User: What surface does this minibinder cover on its target, an MBL fold hydrolase from Pseudomonadota?

Target: MADSAAAPETEIAPFELYALRYATHGGRKAKDNFLYADPHESGADLDYFIWLARRGEEVFVIDTGFGQEAADARGRTLLRRPVDALALLGVDASAVAQVVLTHLHYDHAGTLSDFPKARFHLQVDEAGHATGPCMCDAKARAPFDVENIVAYIRSLYDGRIEFHRGDVELASGLWLHAVPGHSAGLQAVRVFTERGWVVLASDATHFYANMERRNPFPVLYDEAALIRGYSRLLELAPSPNHIVPGHDPAVMRAYPASSTALEGIVVRLDAEPLPSWEVLAR

Starting binder: MKHTEAERRRNERELERYLAALKAAGGTPEDWERFKNWFRLFRPIIPPEAAERIRAELAEYVAGVDDA

The predicted pose of the binder on its target:
Amino acid sequence: MADSAAAPETEIAPFELYALRYATHGGRKAKDNFLYADPHESGADLDYFIWLARRGEEVFVIDTGFGQEAADARGRTLLRRPVDALALLGVDASAVAQVVLTHLHYDHAGTLSDFPKARFHLQVDEAGHATGPCMCDAKARAPFDVENIVAYIRSLYDGRIEFHRGDVELASGLWLHAVPGHSAGLQAVRVFTERGWVVLASDATHFYANMERRNPFPVLYDEAALIRGYSRLLELAPSPNHIVPGHDPAVMRAYPASSTALEGIVVRLDAEPLPSWEVLAR
Amino acid sequence: MKHTEAERRRNERELERYLAALKAAGGTPEDWERFKNWFRLFRPIIPPEAAERIRAELAEYVAGVDDA
Repeated sequence: MADSAAAPETEIAPFELYALRYATHGGRKAKDNFLYADPHESGADLDYFIWLARRGEEVFVIDTGFGQEAADARGRTLLRRPVDALALLGVDASAVAQVVLTHLHYDHAGTLSDFPKARFHLQVDEAGHATGPCMCDAKARAPFDVENIVAYIRSLYDGRIEFHRGDVELASGLWLHAVPGHSAGLQAVRVFTERGWVVLASDATHFYANMERRNPFPVLYDEAALIRGYSRLLELAPSPNHIVPGHDPAVMRAYPASSTALEGIVVRLDAEPLPSWEVLAR
Repeated sequence: MKHTEAERRRNERELERYLAALKAAGGTPEDWERFKNWFRLFRPIIPPEAAERIRAELAEYVAGVDDA
């Protein structure tokens, strides 16, 4: 149970909040997306996002994505570089001061060097796991990329890592919440917007359906913790429709595009989404 | 985090809209199974009286609601 009290909502200026789609992976079966799979069920595509919260001059980039080398190595389609996606919203990655890493998997921490001035916000348990004895096991290290871990270490020795433990208010209207299970120290980001608090779940739930069915994504660290994490997300959010999954193509359909030119690329998470059942039925 | 009375009533209205839309569309068995899953997500964050009303109605369309 979180012990900290939120500031009164009437005193919190809301953030603009965006999801930026930079990559995708198709040709998936249900067993690729669900630990307990119906063998006859096809699987949804896996979309890859980074997120942007901004308010006046305050800018928080949430996760960094991956680049072309990782895309090629892992058979993913890179639609655009994460930094180029940010540029579409007028954000210069080389000038970004604040980046949140939800966890250190390759698709979240894959371009740290593109943010040379940033402080990176990371849970202690994630950093410890990614550099600890479990990495001797090939299966455990598979979702990580050693070059990203090296980049994290270089940022650490450059004095640009800020470690967190548990639940932390990073700014008025922006909280970090440890929600382990998918990885040892995954953190969700809870952001105050015009429609209330929105929870960026990242990989605490990859798809709406993982949480909806209580059927986790197969790449996981601790299944029981991941399942408990679904309840935690529901406690953190005003409603299930305020929880944004980390990799679900339905997000691009549910939320309005930032502009006509950005359809399929950037959506407004601070805007009201279409009703969940209508979107998820597609 | 605790949900306010206002949030619980808003969540009730939202769930009622989903139910009404599904009934109007003539949902498939898969649609009703999915609504059951959404009901489980909403149940702890809507008023208890509304939760019981919706549970009873949903049981007419899909099995296993009492196990949710």

Advisor: It covers short helices and loops toward the target's C-terminus, a patch mixing hydrophobic, polar and charged side chains. The binder has 68 residues, so any higher number belongs to the target. Nothing here is measured: structures and binding effects all come from computation.

User: What do H3W and R40W do to the starting design?

Advisor: H3, in the binder's opening loop, hydrogen-bonds to the backbone of A237 and P238 and rests on P238. R40, in helix 2, bonds to the E212 backbone and touches R214. The pair is predicted to destabilize the complex severely. No reliable placement emerges, so neither mutation can be blamed individually.

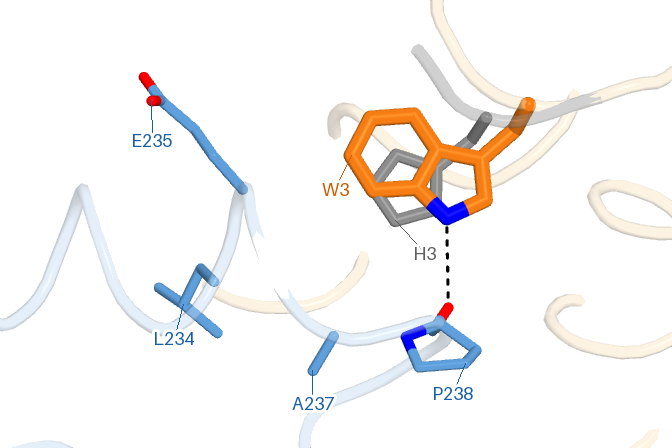
H3W near target L234, E235, A237 and P238, with the old side chain gray, the new one orange and the target blue. Here and below, any dashes link polar atoms that lie close in one sampled model; only those that persist from model to model count as bonds in the text.

User: What about R34G with R40E?

Advisor: R34, also in helix 2, forms a salt bridge with E212 and lies against L280, while R40 holds the E212 backbone. This design is predicted to destabilize the complex. Neither replacement keeps a steady contact, and L41 settling against E212 apparently cannot make up for both arginines.

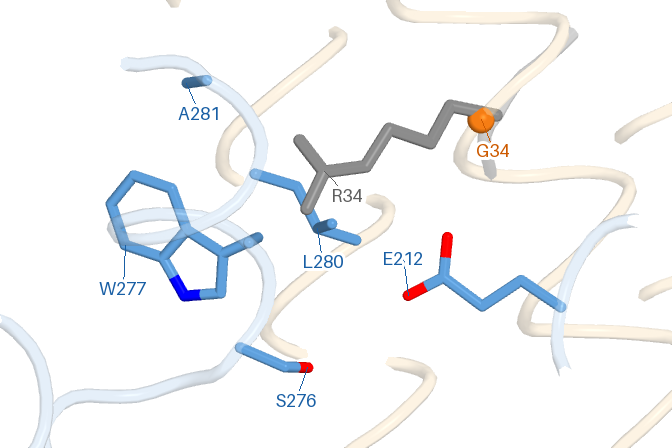
R34G with target E212, W277 and L280.

User: And R34N alone?

Advisor: It replaces the same arginine that reaches E212 and L280, and destabilization is predicted. L41 again meets E212, but N34 makes no lasting contact, probably because it is too short. The starting design remains the running best.

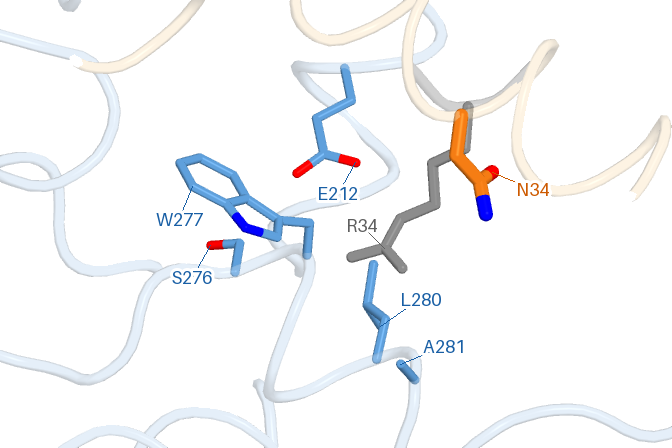
R34N beside target E212, W277 and L280.

User: How does E30A fare?

Advisor: E30 sits in helix 2 without any steady target contact. The mutation is predicted to stabilize the complex and enters the running best. A30 makes no contact either, but N37 gains a hydrogen bond to E212 and F42 meets W277. Meanwhile, R34 stops packing on E212 and L280, and W38 loses its bond to E212. Alanine may favor the helix, though the contacts offer no clear explanation.

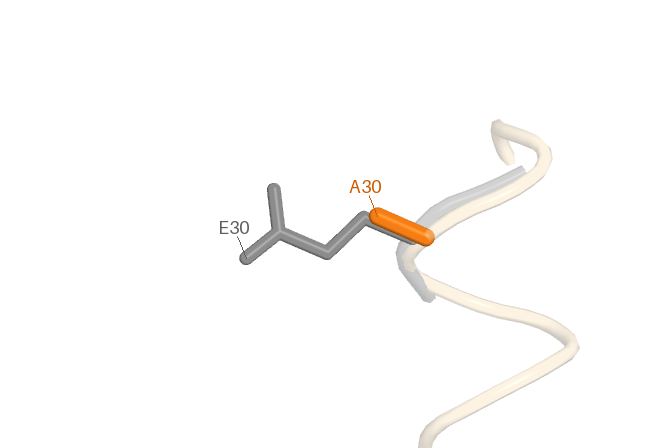
E30A, with no target residue near enough to draw.

User: What happens on adding E7W?

Advisor: E7, in helix 1, only grazes P238. The prediction is a strongly destabilized complex. W7 lies on P238 and bonds to its backbone, and F42 reaches S239, but H3 loses its A237 bond and P238 packing. The bulky ring seems to displace the histidine.

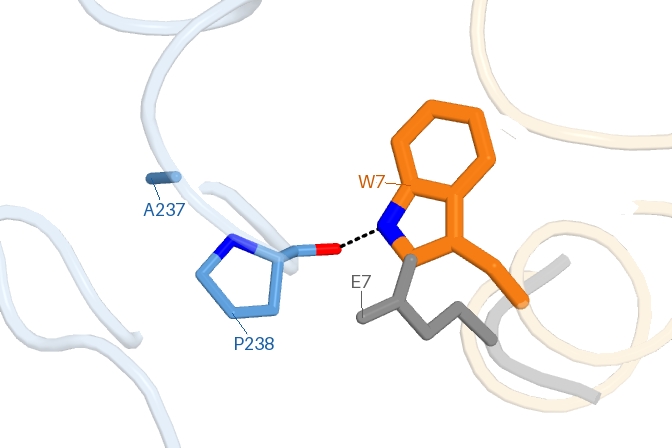
E7W next to target A237 and P238.

User: What of K2F with H3M?

Advisor: In the opening loop, K2 has no steady partner, while H3 holds A237 and P238. Together the mutations are predicted to destabilize the complex. F2 finds nothing to hold, and M3 just brushes P238. Methionine's side chain cannot donate histidine's hydrogen bond, a plausible cause, though K2F may contribute.

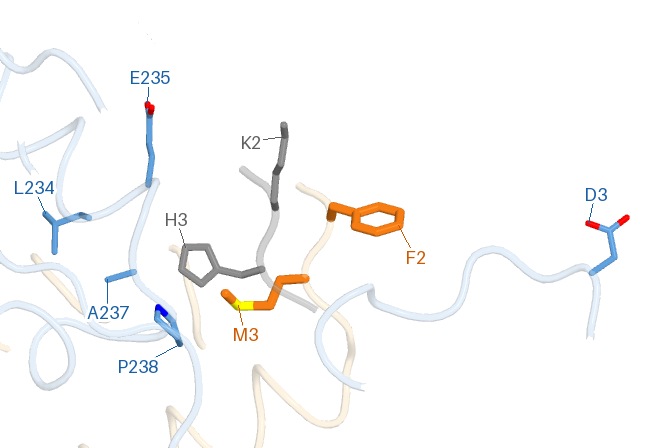
H3M and K2F, with target residues including D3, A237 and P238.

User: What does R40G do?

Advisor: R40 bonds to the E212 backbone, though it lies near the like charge of R214. Removing it is predicted to destabilize the complex. G40 makes no steady contact, N37 loses its E212 bond, and E14 and F42 leave W277. The arginine's bond probably outweighs any repulsion, and glycine may also loosen the helix.

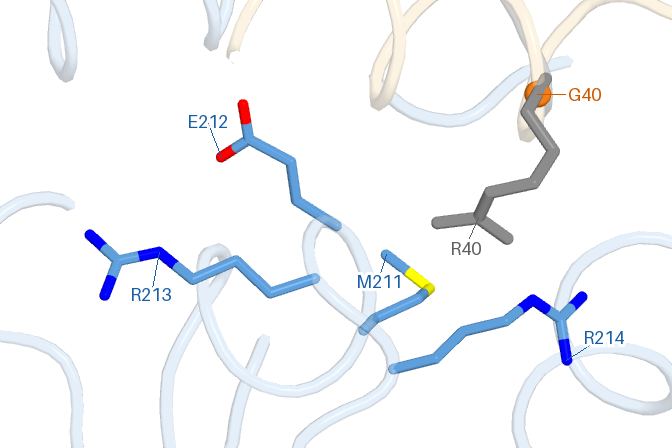
R40G opposite target M211, E212, R213 and R214.

User: And Y18R with N37S?

Advisor: Y18, in helix 1, rests on W277, and N37, in helix 2, touches and hydrogen-bonds to E212. Predicted stability is essentially unchanged, so the running best stays. The binder shifts: R18 bonds to N241, S37 still touches E212, and R34 and W38 make polar contacts with E212. These gains may offset the packing lost on W277 and P240.

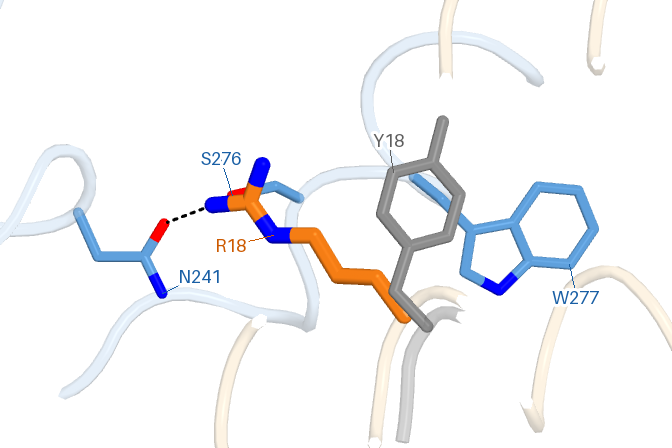
Y18R near target N241, S276 and W277.

User: How about H3V?

Advisor: H3 bonds to the A237 backbone and lies against P238. Valine here is predicted to destabilize the complex. It scarcely reaches P238, and new contacts from M1 to W197 and I45 to S239 do not compensate. Like methionine, it lacks a side-chain donor, which suggests the hydrogen bond matters.

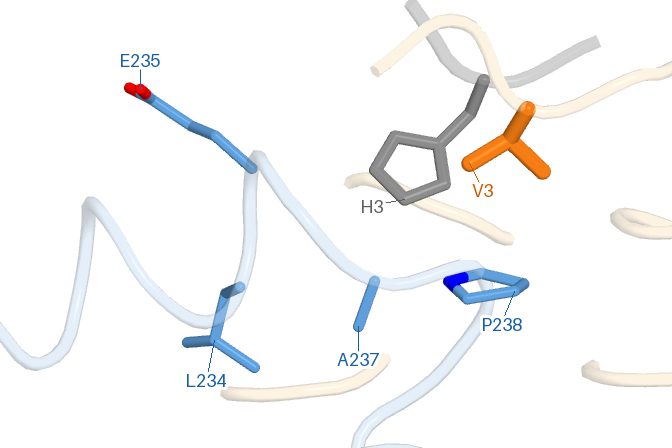
H3V beside target E235, A237 and P238.

User: What comes of E14G with R40Y?

Advisor: E14, in helix 1, hydrogen-bonds to N241 and touches W277, while R40 bonds to the E212 backbone. A large destabilization is predicted. Neither new residue holds the target, the binder moves, and the N37 bond to E212 and F42 contact with W277 vanish. Losing a polar anchor on each helix is the likely cause.

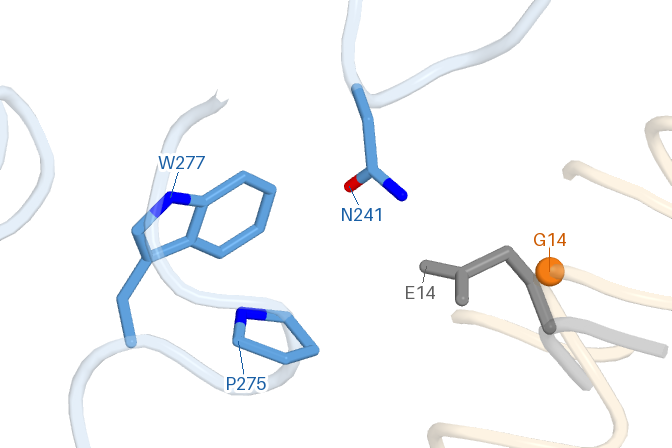
E14G with target N241, P275 and W277.

User: And Y18N with W38Y?

Advisor: Y18 rests on W277, while W38, in helix 2, spans E212, P240, S276 and W277. This pair is predicted to stabilize the complex, and both join E30A in the running best. N18 hydrogen-bonds to W277, Y38 bonds to N241, and both lie against P275 and W277. L22 and R34 also engage W277, while E14 and F42 release it and N37 loses its E212 bond. Smaller side chains may let the target's tryptophan nestle between the helices, but the credit cannot be divided.

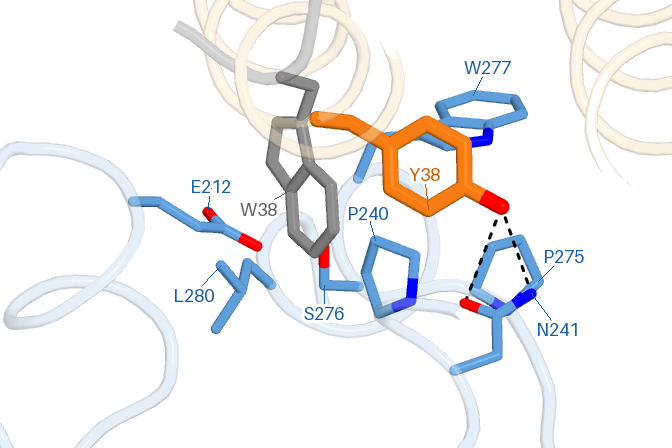
W38Y among target E212, P240, N241, P275 and W277.

User: From there, what do E14R and R40Y do?

Advisor: E14 bonds to N241, and R40 to the E212 backbone. The complex is predicted to be far less stable. The binder shifts, R14 pairs with E272, and Y40 has no steady partner. R34 gains a salt bridge to E212, but the bonds from H3 to A237 and N18 to W277 break. The new charge pairs apparently cannot replace the old anchors.

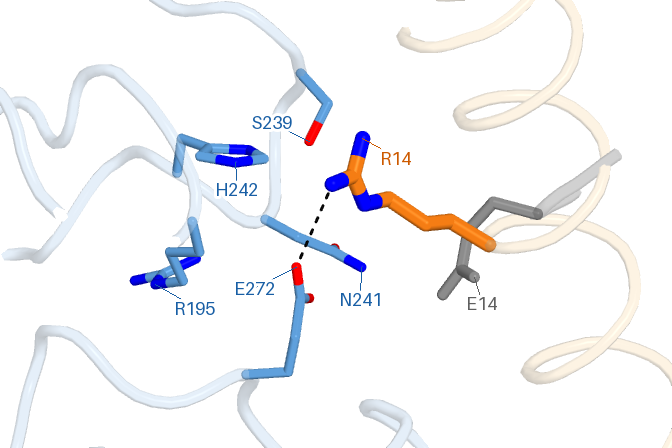
E14R near target N241, H242 and E272.

User: How does E7W behave in this running best?

Advisor: E7 still only skims P238. The mutation is predicted to destabilize the complex sharply. W7 bonds to the P238 backbone and M1 touches A237, but H3 loses its grip on A237 and P238, and R40 its E212 bond. Competition with H3 again looks likely.

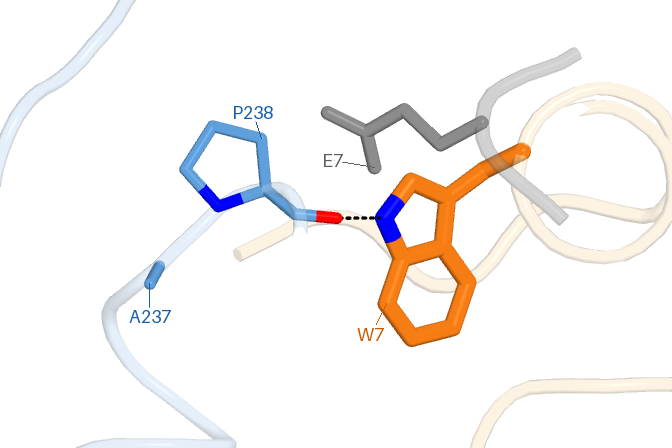
E7W alongside target A237 and P238.

User: What about R34H with I45V?

Advisor: R34 now bonds to the W277 backbone and lies on W277, L280 and A281. I45, in the loop after helix 2, touches P240. The design is predicted to stabilize the complex and becomes the running best. H34 keeps all three packing partners without the bond, and V45 stays on P240. A compact ring may suit this hydrophobic patch, but the contacts do not explain the gain or separate the mutations.

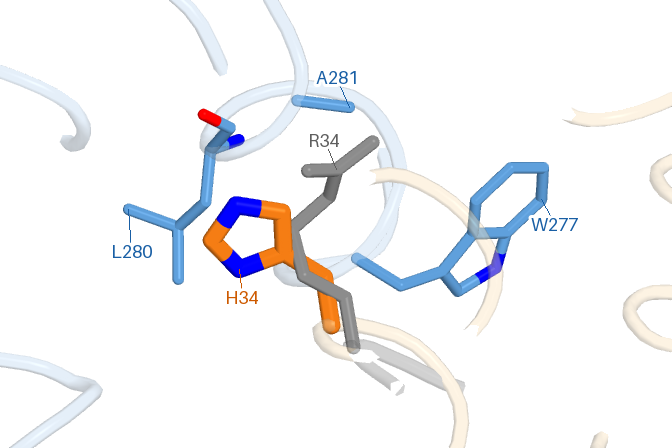
R34H against target W277, L280 and A281.

User: And L22M with N37D?

Advisor: L22, in helix 1, lies on W277, and N37 on E212. Heavy destabilization is predicted. M22 keeps the W277 contact. D37 forms a salt bridge with R213 but puts a negative charge against E212, so repulsion is a reasonable suspect, though N37D never appears alone.

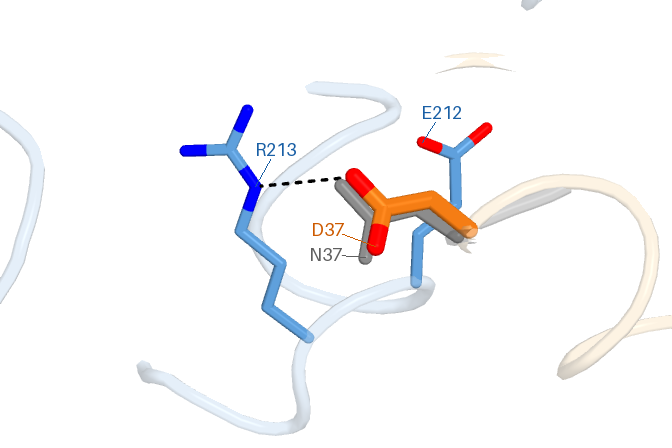
N37D facing target E212 and R213.

User: What does E7W do together with L22M?

Advisor: Here E7 has no steady contact, and L22 touches W277. The combination is predicted to destabilize the complex. M22 stays on W277, while W7 takes up P238 and its backbone. M1 and H3 find other contacts, but H3 loses its A237 bond and P238 packing, and N11 its bond to the P238 backbone. Crowding by tryptophan is again the probable reason.

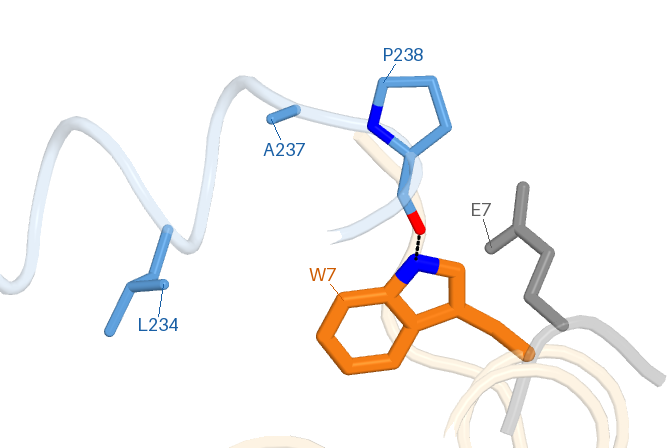
E7W with target L234, A237 and P238.

User: Which design is best overall, and what does this target want?

Advisor: The best carries Y18N, E30A, R34H, W38Y and I45V. It is predicted to stabilize the complex greatly relative to the start, with a confidently modelled interface.

Final binder: MKHTEAERRRNERELERNLAALKAAGGTPADWEHFKNYFRLFRPVIPPEAAERIRAELAEYVAGVDDA

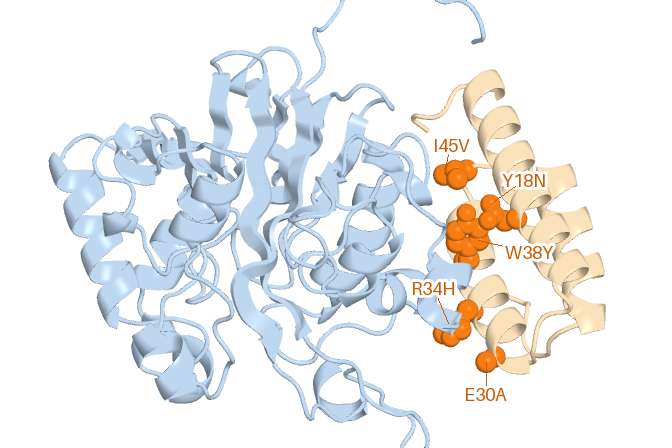
The final complex, with the target pale blue, the binder pale orange and the mutated side chains as orange spheres.

The predictions favor hydrogen-bond donors toward the target's exposed backbone: binder H3 to A237 and P238, N11 to P238, and R40 to E212. They also favor polar partners for N241, supplied by E14 and Y38. Target W277 is best surrounded, here by N18, L22, H34, F35 and Y38, while hydrophobic L41, F42 and V45 cover P240. Alanine suits position 30, away from the interface.

They disfavor tryptophan at binder position 7, hydrophobic replacements for H3 and removal of R40. With less certainty, since the evidence comes from paired mutations, they also argue against replacing E14 or placing an acid at position 37 beside target E212.